# Fitting a minibinder to a bacterial DUF1828 domain

A binder for this site must reconcile two kinds of chemistry. Methionine, leucine and tyrosine side chains offer nonpolar surface to bury, but they share the site with arginines, aspartates and exposed backbone groups, which are costly to cover without a polar partner. The target is a bacterial DUF1828 domain-containing protein, and the minibinder has 87 residues.

Target sequence: MDRFLNLIKESFDGKIDIYPRREGLFQLILPVFYEDGDMVDVYIRQSPDNKEKIRISDCGMTLMRLSYTYDISSPSGEKIFETILSQNGTLNQDGNLYLESTPELIYQNIMQFIGCQQKICTMRL

Starting binder: SIEEEVKKLIKEAIEKLFEIGKEIYKEPESEEKKEKLERILEIARLLSIILEDPDGDFDLEEVAKIARKFLNGDDDKEILKALRKVV

The two are predicted to dock like this:
Amino acid sequence: MDRFLNLIKESFDGKIDIYPRREGLFQLILPVFYEDGDMVDVYIRQSPDNKEKIRISDCGMTLMRLSYTYDISSPSGEKIFETILSQNGTLNQDGNLYLESTPELIYQNIMQFIGCQQKICTMRL
Amino acid sequence: SIEEEVKKLIKEAIEKLFEIGKEIYKEPESEEKKEKLERILEIARLLSIILEDPDGDFDLEEVAKIARKFLNGDDDKEILKALRKVV
């Protein structure tokens, strides 16, 4: 795991921090924010499905915050939401959004995940 | 199984947190509103960490107890304190 953390820091030219939340789970400190000014929720861990991969996830926070202002359960809301996930290679498990990445693609996939979160946040507009 | 019961309790708790957050969001802007939303979000985050980590070494009986207390209306400050000890 330390190798992955070092790779991520190097990929962002040292401009991000990585904060341990618990054993095996780390939060990325990124200058990207929800509409209320809170930093977006981006976490990494070793993938439970493949120890050679990194899981990037949001701990359910993107959907929870969207629910304050938008009815995702509507037929059109669900379709738009699923389209955004599909176009960004992002999966949804019980409201937790995630993406699996190899170490070599970690920068691109962190940025893709953040982009997906931002697209979902704009559904309320 | 205890794992499936805990998962069900967590999902129910998160659904309740969604509803509570929606109601708090409707309040006039204030520091109190912000603090209430932050607590609700942190509780949901901690529960989601448990839900997403099936191989985690969590005290599932304690998690179930906390989730049941939350569902029964216990104070969310005490729920958050208890969850921080488990997660």
């Amino acid at each position: 795991m330390d190798r992955f953390l070092n790779l991520i820091k190097e990929s962002f030219d040292g401009k991000i921090d990585i904060y341990p939340r618990r054993e095996g789970l780390f939060q990325l400190i990124l200058p990207v924010f929800y509409e209320d000014g809170d930093m977006v929720d981006v976490y990494i861990r070793q993938s439970p499905d493949n120890k050679e991969k990194i899981r990037i996830s949001d701990c359910g926070m993107t959907l929870m915050r969207l629910s304050y202002t938008y009815d995702i359960s509507s037929p059109s809301g669900e379709k738009i939401f699923e389209t955004i996930l599909s176009q960004n290679g992002t999966l949804n498990q019980d409201g937790n959004l995630y993406l699996e990445s190899t170490p070599e693609l970690i920068y691109q996939n962190i940025m893709q995940f953040i982009g997906c979160q931002q697209k979902i946040c704009t559904m309320r507009l | 199984s205890i794992e499936e019961e805990v998962k069900k309790l967590i999902k129910e708790a998160i659904e309740k947190l969604f509803e509570i957050g929606k109601e708090i969001y409707k309040e006039p802007e204030s520091e109190e509103k912000k603090e209430k939303l932050e607590r609700i979000l942190e509780i949901a985050r901690l529960l989601s960490i448990i839900l997403e980590d099936p191989d985690g070494d969590f005290d599932l009986e304690e998690v179930a107890k906390i989730a049941r207390k939350f569902l029964n209306g216990d104070d969310d400050k005490e729920i958050l304190k208890a969850l921080r000890k488990v997660v």

All structures and outcomes here are computed, with the effect of each change inferred from how a predicted interface is rated, and nothing is measured.

Initially, Phe18, Lys22 and Tyr25 on the binder's first helix lie against the target's helical stretch from Leu63 to Thr69. The second helix runs from target Tyr68 past Met64 and Met61 to the loop residue Cys59 and the neighboring strands. Each round makes substitutions in the parent sequence, the best design up to that point, and is judged against it.

## Round 1: L41F+R45L+E52K

With L41F+R45L+E52K, predicted affinity falls steeply. In the parent sequence, these second-helix positions do different jobs: Leu41 lies on target Met61, Met64 and Arg65, binder Arg45 forms a salt bridge with target Asp41, and Glu52 hydrogen-bonds to target Ser57. The variant cannot be placed reliably, so its contacts are unknown. Added bulk, a lost salt bridge and a charge reversal could each contribute.

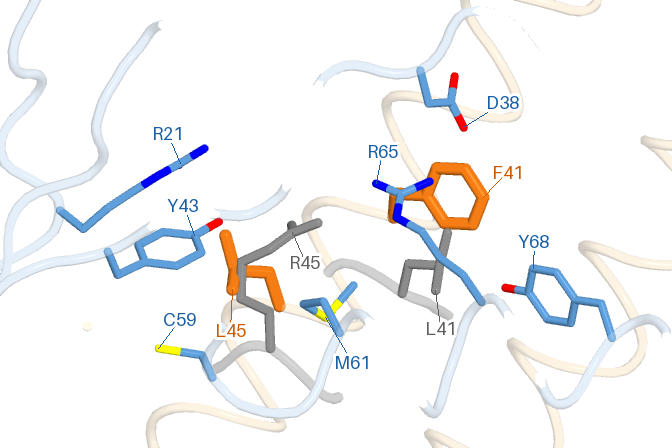
R45L and L41F near target Tyr43, Met61 and Arg65, with old side chains in gray, new ones in orange and target residues in blue. These views use one predicted model apiece and draw its polar contacts as dashes; the description keeps to bonds found in a majority of the models.

## Round 2: S48A+E52H

S48A+E52H is expected to hurt binding. Alanine lacks the hydroxyl that lets binder Ser48 hydrogen-bond to the backbone of target Cys59, and histidine replaces the carboxylate facing target Ser57. Either change might loosen this end of the second helix, but no dependable binding geometry emerges to tell them apart.

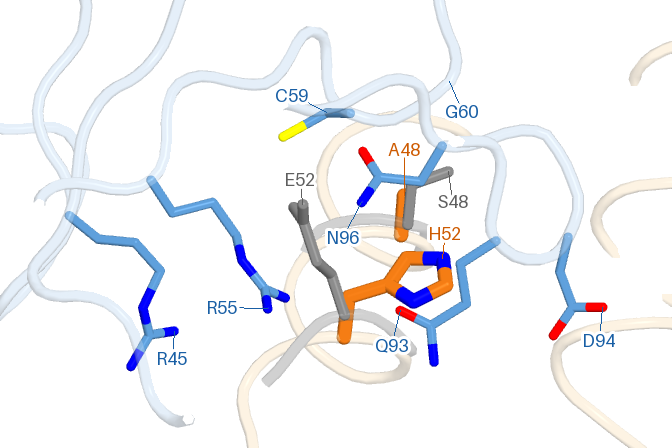
E52H and S48A with target Arg55, Cys59 and Asn96.

## Round 3: L17F+Y25F+E52Q

The calculation strongly disfavors L17F+Y25F+E52Q. Binder Leu17, which only grazes target Met64, grows larger; Tyr25, against target Tyr68 and Thr69, loses its hydroxyl; and Glu52 loses its charge. The new arrangement is too uncertain to interpret. Glu52 changes in every variant so far, which makes it a suspect, although it never changes alone.

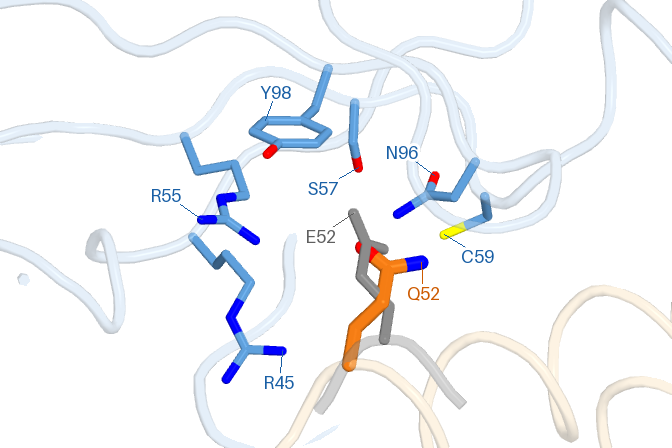
E52Q with target Arg45, Arg55, Ser57 and Asn96.

## Round 4: Y25R+L46Y+S48D

The modelled interaction gets much weaker with Y25R+L46Y+S48D. The binder gives up its aromatic ring against target Tyr68, adds a ring near target Arg21, and puts a carboxylate where Ser48 meets the Cys59 backbone. Aspartate normally cannot donate a hydrogen bond, which may matter here, but there is no trustworthy complex in which to check.

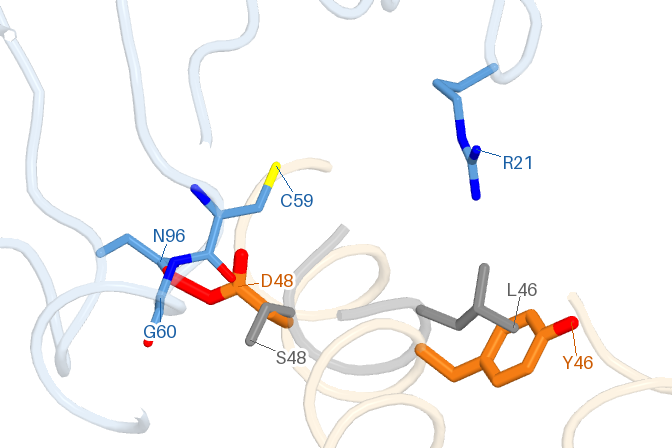
S48D and L46Y with target Arg21, Cys59 and Asn96.

## Round 5: L17V

L17V is computed to be unfavorable. Valine makes fuller contact with target Met64 than leucine does, yet binder Phe18 loses target Leu63 and Met64, and Lys22 loses target Ser67. The shorter, branched side chain may alter how the first helix sits, so a local gain comes at its neighbors' expense.

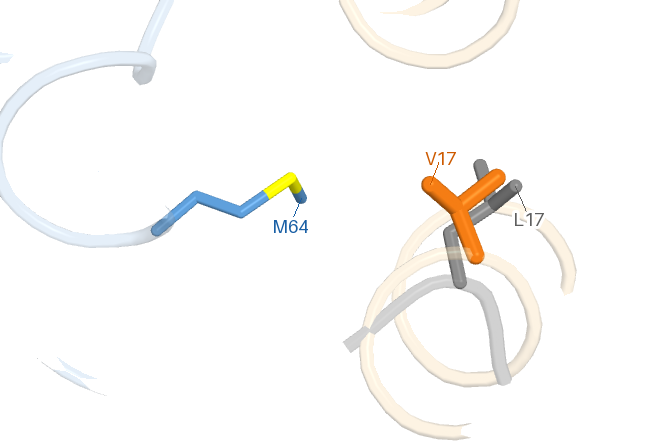
L17V beside target Met64.

## Round 6: Y25M+R45Y

Predicted affinity falls with Y25M+R45Y. Binder Met25 retains target Tyr68 but loses Thr69. Binder Tyr45 rests on target Tyr43, Cys59 and Met61, removing a positive charge from beside target Arg21 and Arg65, but also the bonds to Asp41 and Tyr43. The salt bridge from binder Glu42 to Arg21 disappears too. These losses plausibly outweigh the new packing, and the starting design remains the parent sequence.

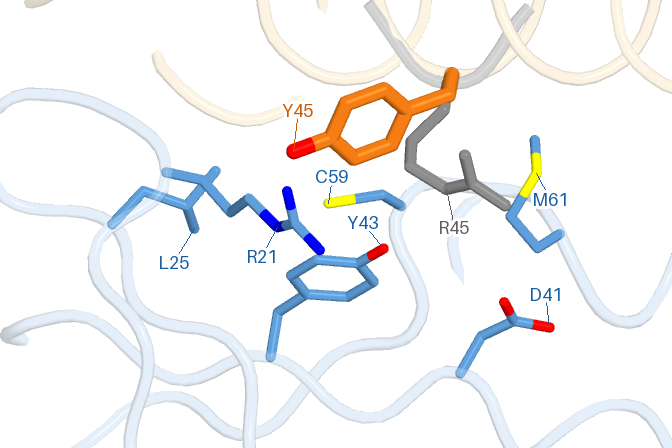
R45Y with target Arg21, Asp41, Tyr43 and Met61.

## Round 7: S48T

S48T is favored by the calculation. Threonine keeps serine's hydrogen bond to the target Cys59 backbone and, with its extra methyl group, also reaches target Asn96. Nearby, binder Glu52 trades its bond to target Ser57 for a salt bridge with Arg55. Filling more space while preserving the polar contact is a likely explanation, and Thr48 enters the parent sequence.

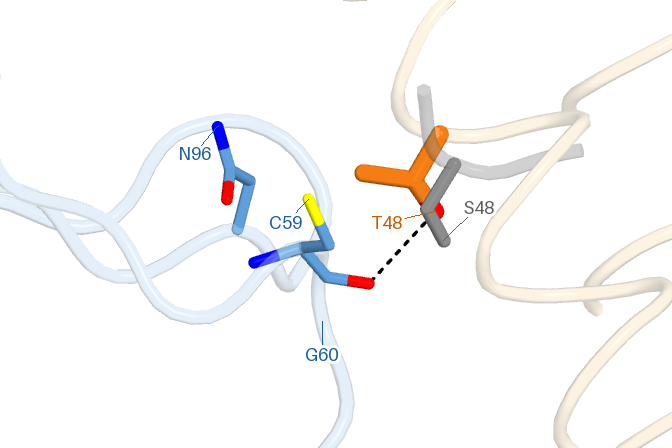
S48T with target Cys59, Gly60 and Asn96.

## Round 8: P28L+T48N

The modelled interaction weakens with P28L+T48N. Binder Asn48 keeps the Cys59 backbone bond and adds a hydrogen bond to target Asn96, but binder Leu41 slips off target Met61 and Arg65. Position 28, in a binder loop, has no lasting target contact in either form. Removing its proline might act indirectly, so the loss cannot be pinned on asparagine. Neither substitution is kept.

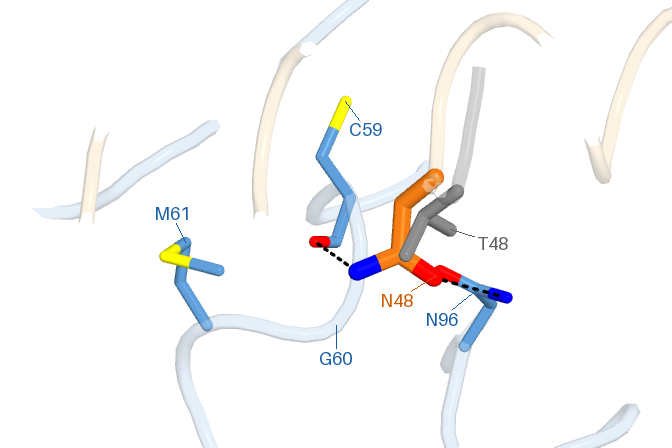
T48N with target Cys59, Met61 and Asn96.

## Round 9: F18Y+L46N+T48N

Predicted affinity rises with F18Y+L46N+T48N. Binder Tyr18 preserves the ring's packing on target Leu63, Met64 and Ser67 and adds a hydrogen bond to the Met64 backbone. Asn46 hydrogen-bonds to target Arg21, which leucine scarcely reaches, and Asn48 again bonds to both Cys59 and Asn96.

Each new side chain finds a polar partner, which may outweigh binder Glu52 losing its bonds to target Arg45 and Asn96. No single substitution can take the credit, and all three are carried forward.

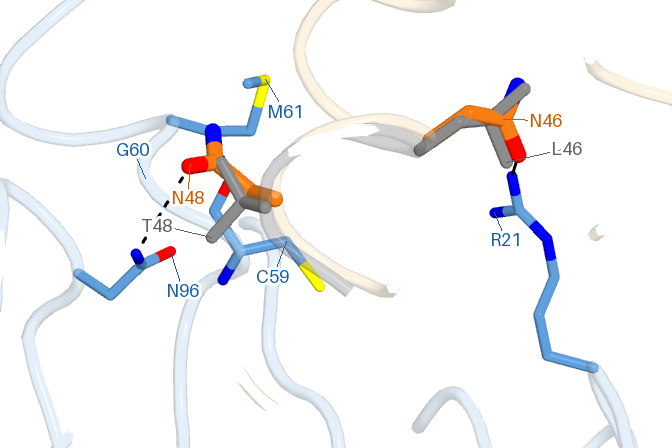
T48N and L46N with target Arg21, Cys59 and Asn96.

## Round 10: I14E+Y18F+L51E

I14E+Y18F+L51E is expected to hurt binding badly. Binder Glu14 puts a charge at the fringe of nonpolar target Met64, and Glu51 brings one close to the like-charged target Asp94. Phe18 loses the backbone hydrogen bond and the Leu63 contact, while Asn48 parts from Asn96. Since earlier parent sequences tolerate Phe18, the new carboxylates are the likelier cause.

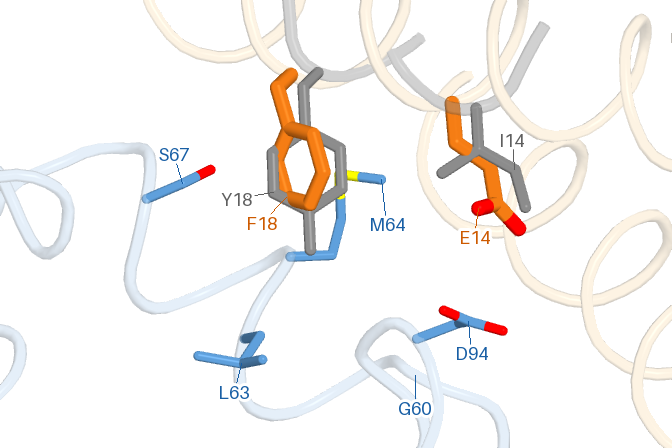
Y18F and I14E with target Leu63, Met64, Ser67 and Asp94.

## Round 11: Y18R+N48Y

Y18R+N48Y leaves predicted affinity about level. Binder Arg18 holds only target Met64, losing Leu63, Ser67 and the backbone bond. Tyr48 gives up asparagine's hydrogen bonds but spreads across target Cys59, Gly60, Gly95 and Asn96 and bonds to the Asp94 backbone. A gain may be offsetting a loss, and the parent sequence stays unchanged.

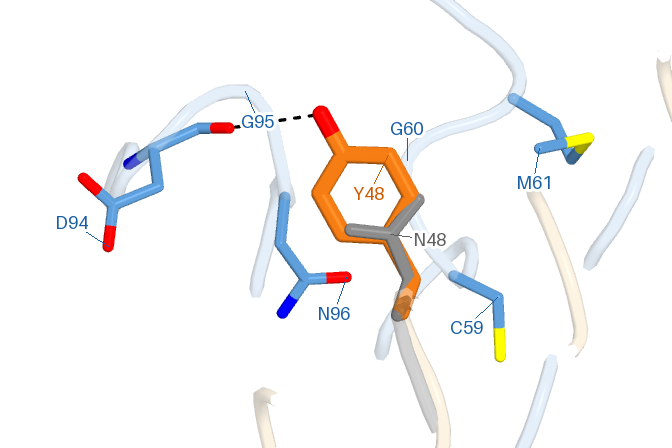
N48Y with target Cys59, Gly60, Asp94, Gly95 and Asn96.

## Round 12: K22D+N48Y

The calculation is essentially indifferent to K22D+N48Y. The short binder Asp22 only brushes target Ser67, where lysine packs, while Tyr48 again covers the target's glycines and bonds to the Asp94 backbone. Position 48 appears to have room for a ring, although neither pairing shows a net benefit and neither is retained.

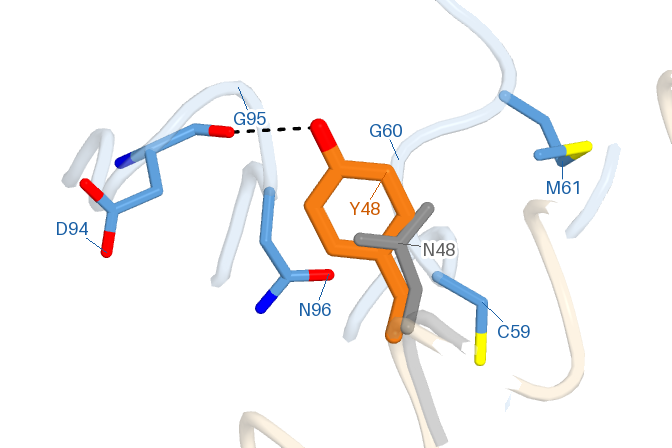
N48Y against target Cys59, Gly60, Asp94 and Asn96.

## Round 13: F58Y

F58Y makes no appreciable difference to the modelled interaction. Either ring at this binder loop position lies against target Arg22. Unlike the hydroxyl added in round 9, this one finds no partner on the target, which may explain the lack of effect. Phe58 stays.

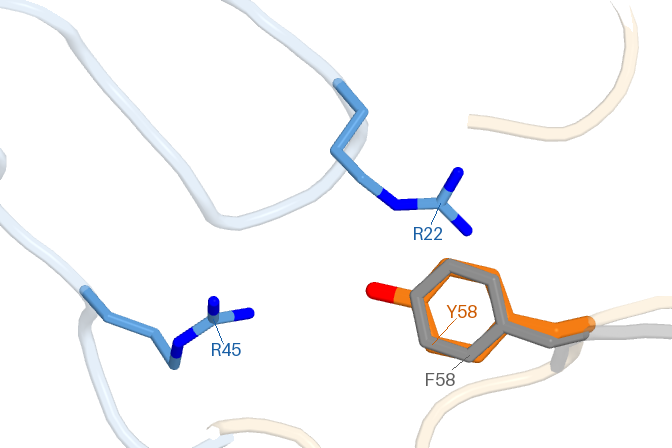
F58Y with target Arg22 and Arg45.

## Round 14: L41E+R45T

L41E+R45T is computed to be favorable. Binder Glu41 still lies along target Met61 and Met64, while its carboxylate forms a salt bridge with Arg65 and a hydrogen bond with Tyr68. Binder Thr45 touches just Cys59 and removes the positive charge beside target Arg21 and Arg65.

There are costs: Glu41 sits near target Asp38, and the salt bridges to target Asp41 and Arg21 are lost. A better overall charge match is a reasonable inference, although removing binder Arg45 does not suffice in rounds 1 and 6. The pair joins the parent sequence, with individual contributions unresolved.

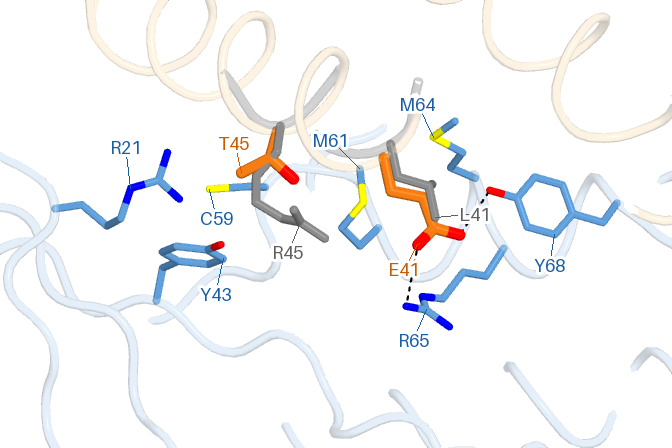
R45T and L41E with target Arg21, Cys59, Met61, Arg65 and Tyr68.

## Round 15: N48S

N48S lowers predicted affinity. Binder Ser48 keeps the hydrogen bond to the target Cys59 backbone, but no longer packs against Asn96, reaching it only through a backbone hydrogen bond. As in round 7, serine appears too small to make full use of this space. Asn48 is retained.

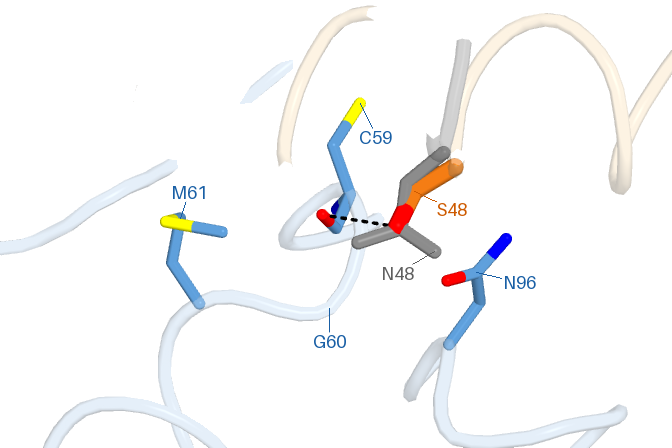
N48S with target Cys59, Gly60 and Asn96.

## Round 16: P54I

With P54I, the modelled interaction is about as strong as before. Neither proline nor isoleucine in this binder loop keeps contact with the target. Binder Asn48 loses its hydrogen bond to target Asn96 at no evident cost, suggesting that packing there may matter more than that particular bond. The substitution is not adopted.

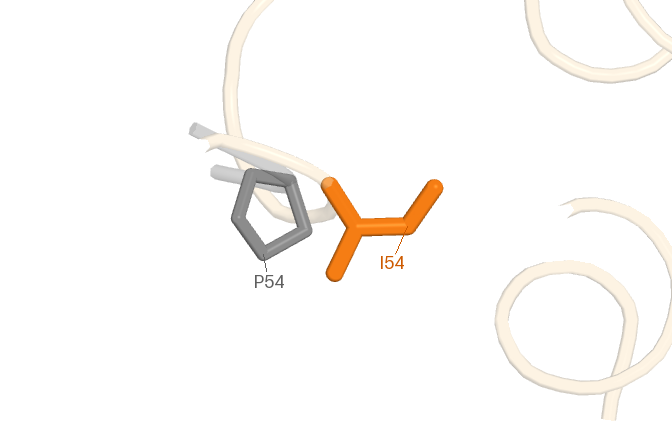
P54I, with no target residue close enough to be drawn.

## The resulting design

The best design is the parent sequence from round 14, carrying F18Y+L41E+R45T+L46N+S48N relative to the start. Its predicted affinity is far higher than the starting design's, and its interface is modelled with confidence.

Final binder: SIEEEVKKLIKEAIEKLYEIGKEIYKEPESEEKKEKLERIEEIATNLNIILEDPDGDFDLEEVAKIARKFLNGDDDKEILKALRKVV

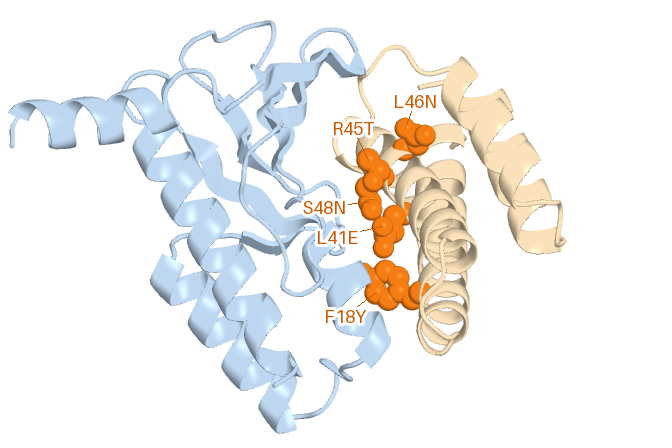
The whole final complex, with the target in pale blue, the binder in pale orange and side chains that differ from the start as orange spheres.

## What this target wants from a binder

The predictions favor nonpolar cover for the target's Met61, Met64, Ser67 and Tyr68. Binder Tyr18 and Tyr25 supply rings, supported by Leu37, Ile40 and Ala44. The Tyr18 backbone hydrogen bond is absent from the final model, so its packing is the steadier feature. Toward the edges, binder Lys11 and Asp53 pair with target Asp94 and Arg45, and a ring at position 58 rests on target Arg22.

Along the second helix, the calculation favors polar side chains that also pack. Glutamate at binder position 41, together with a small neutral threonine at 45, suits the region around target Arg65. Asparagine at 46, tested only in combination, gives target Arg21 a partner. Position 48 has the most direct evidence: threonine and asparagine each outperform serine in the predictions, and both reach target Asn96 while bonding to the Cys59 backbone.

The predictions argue against valine at binder position 17 and serine at 48. More tentatively, because the evidence comes from combined substitutions, they favor keeping Tyr25 and Glu52 and avoiding carboxylates at positions 14, 48 and 51.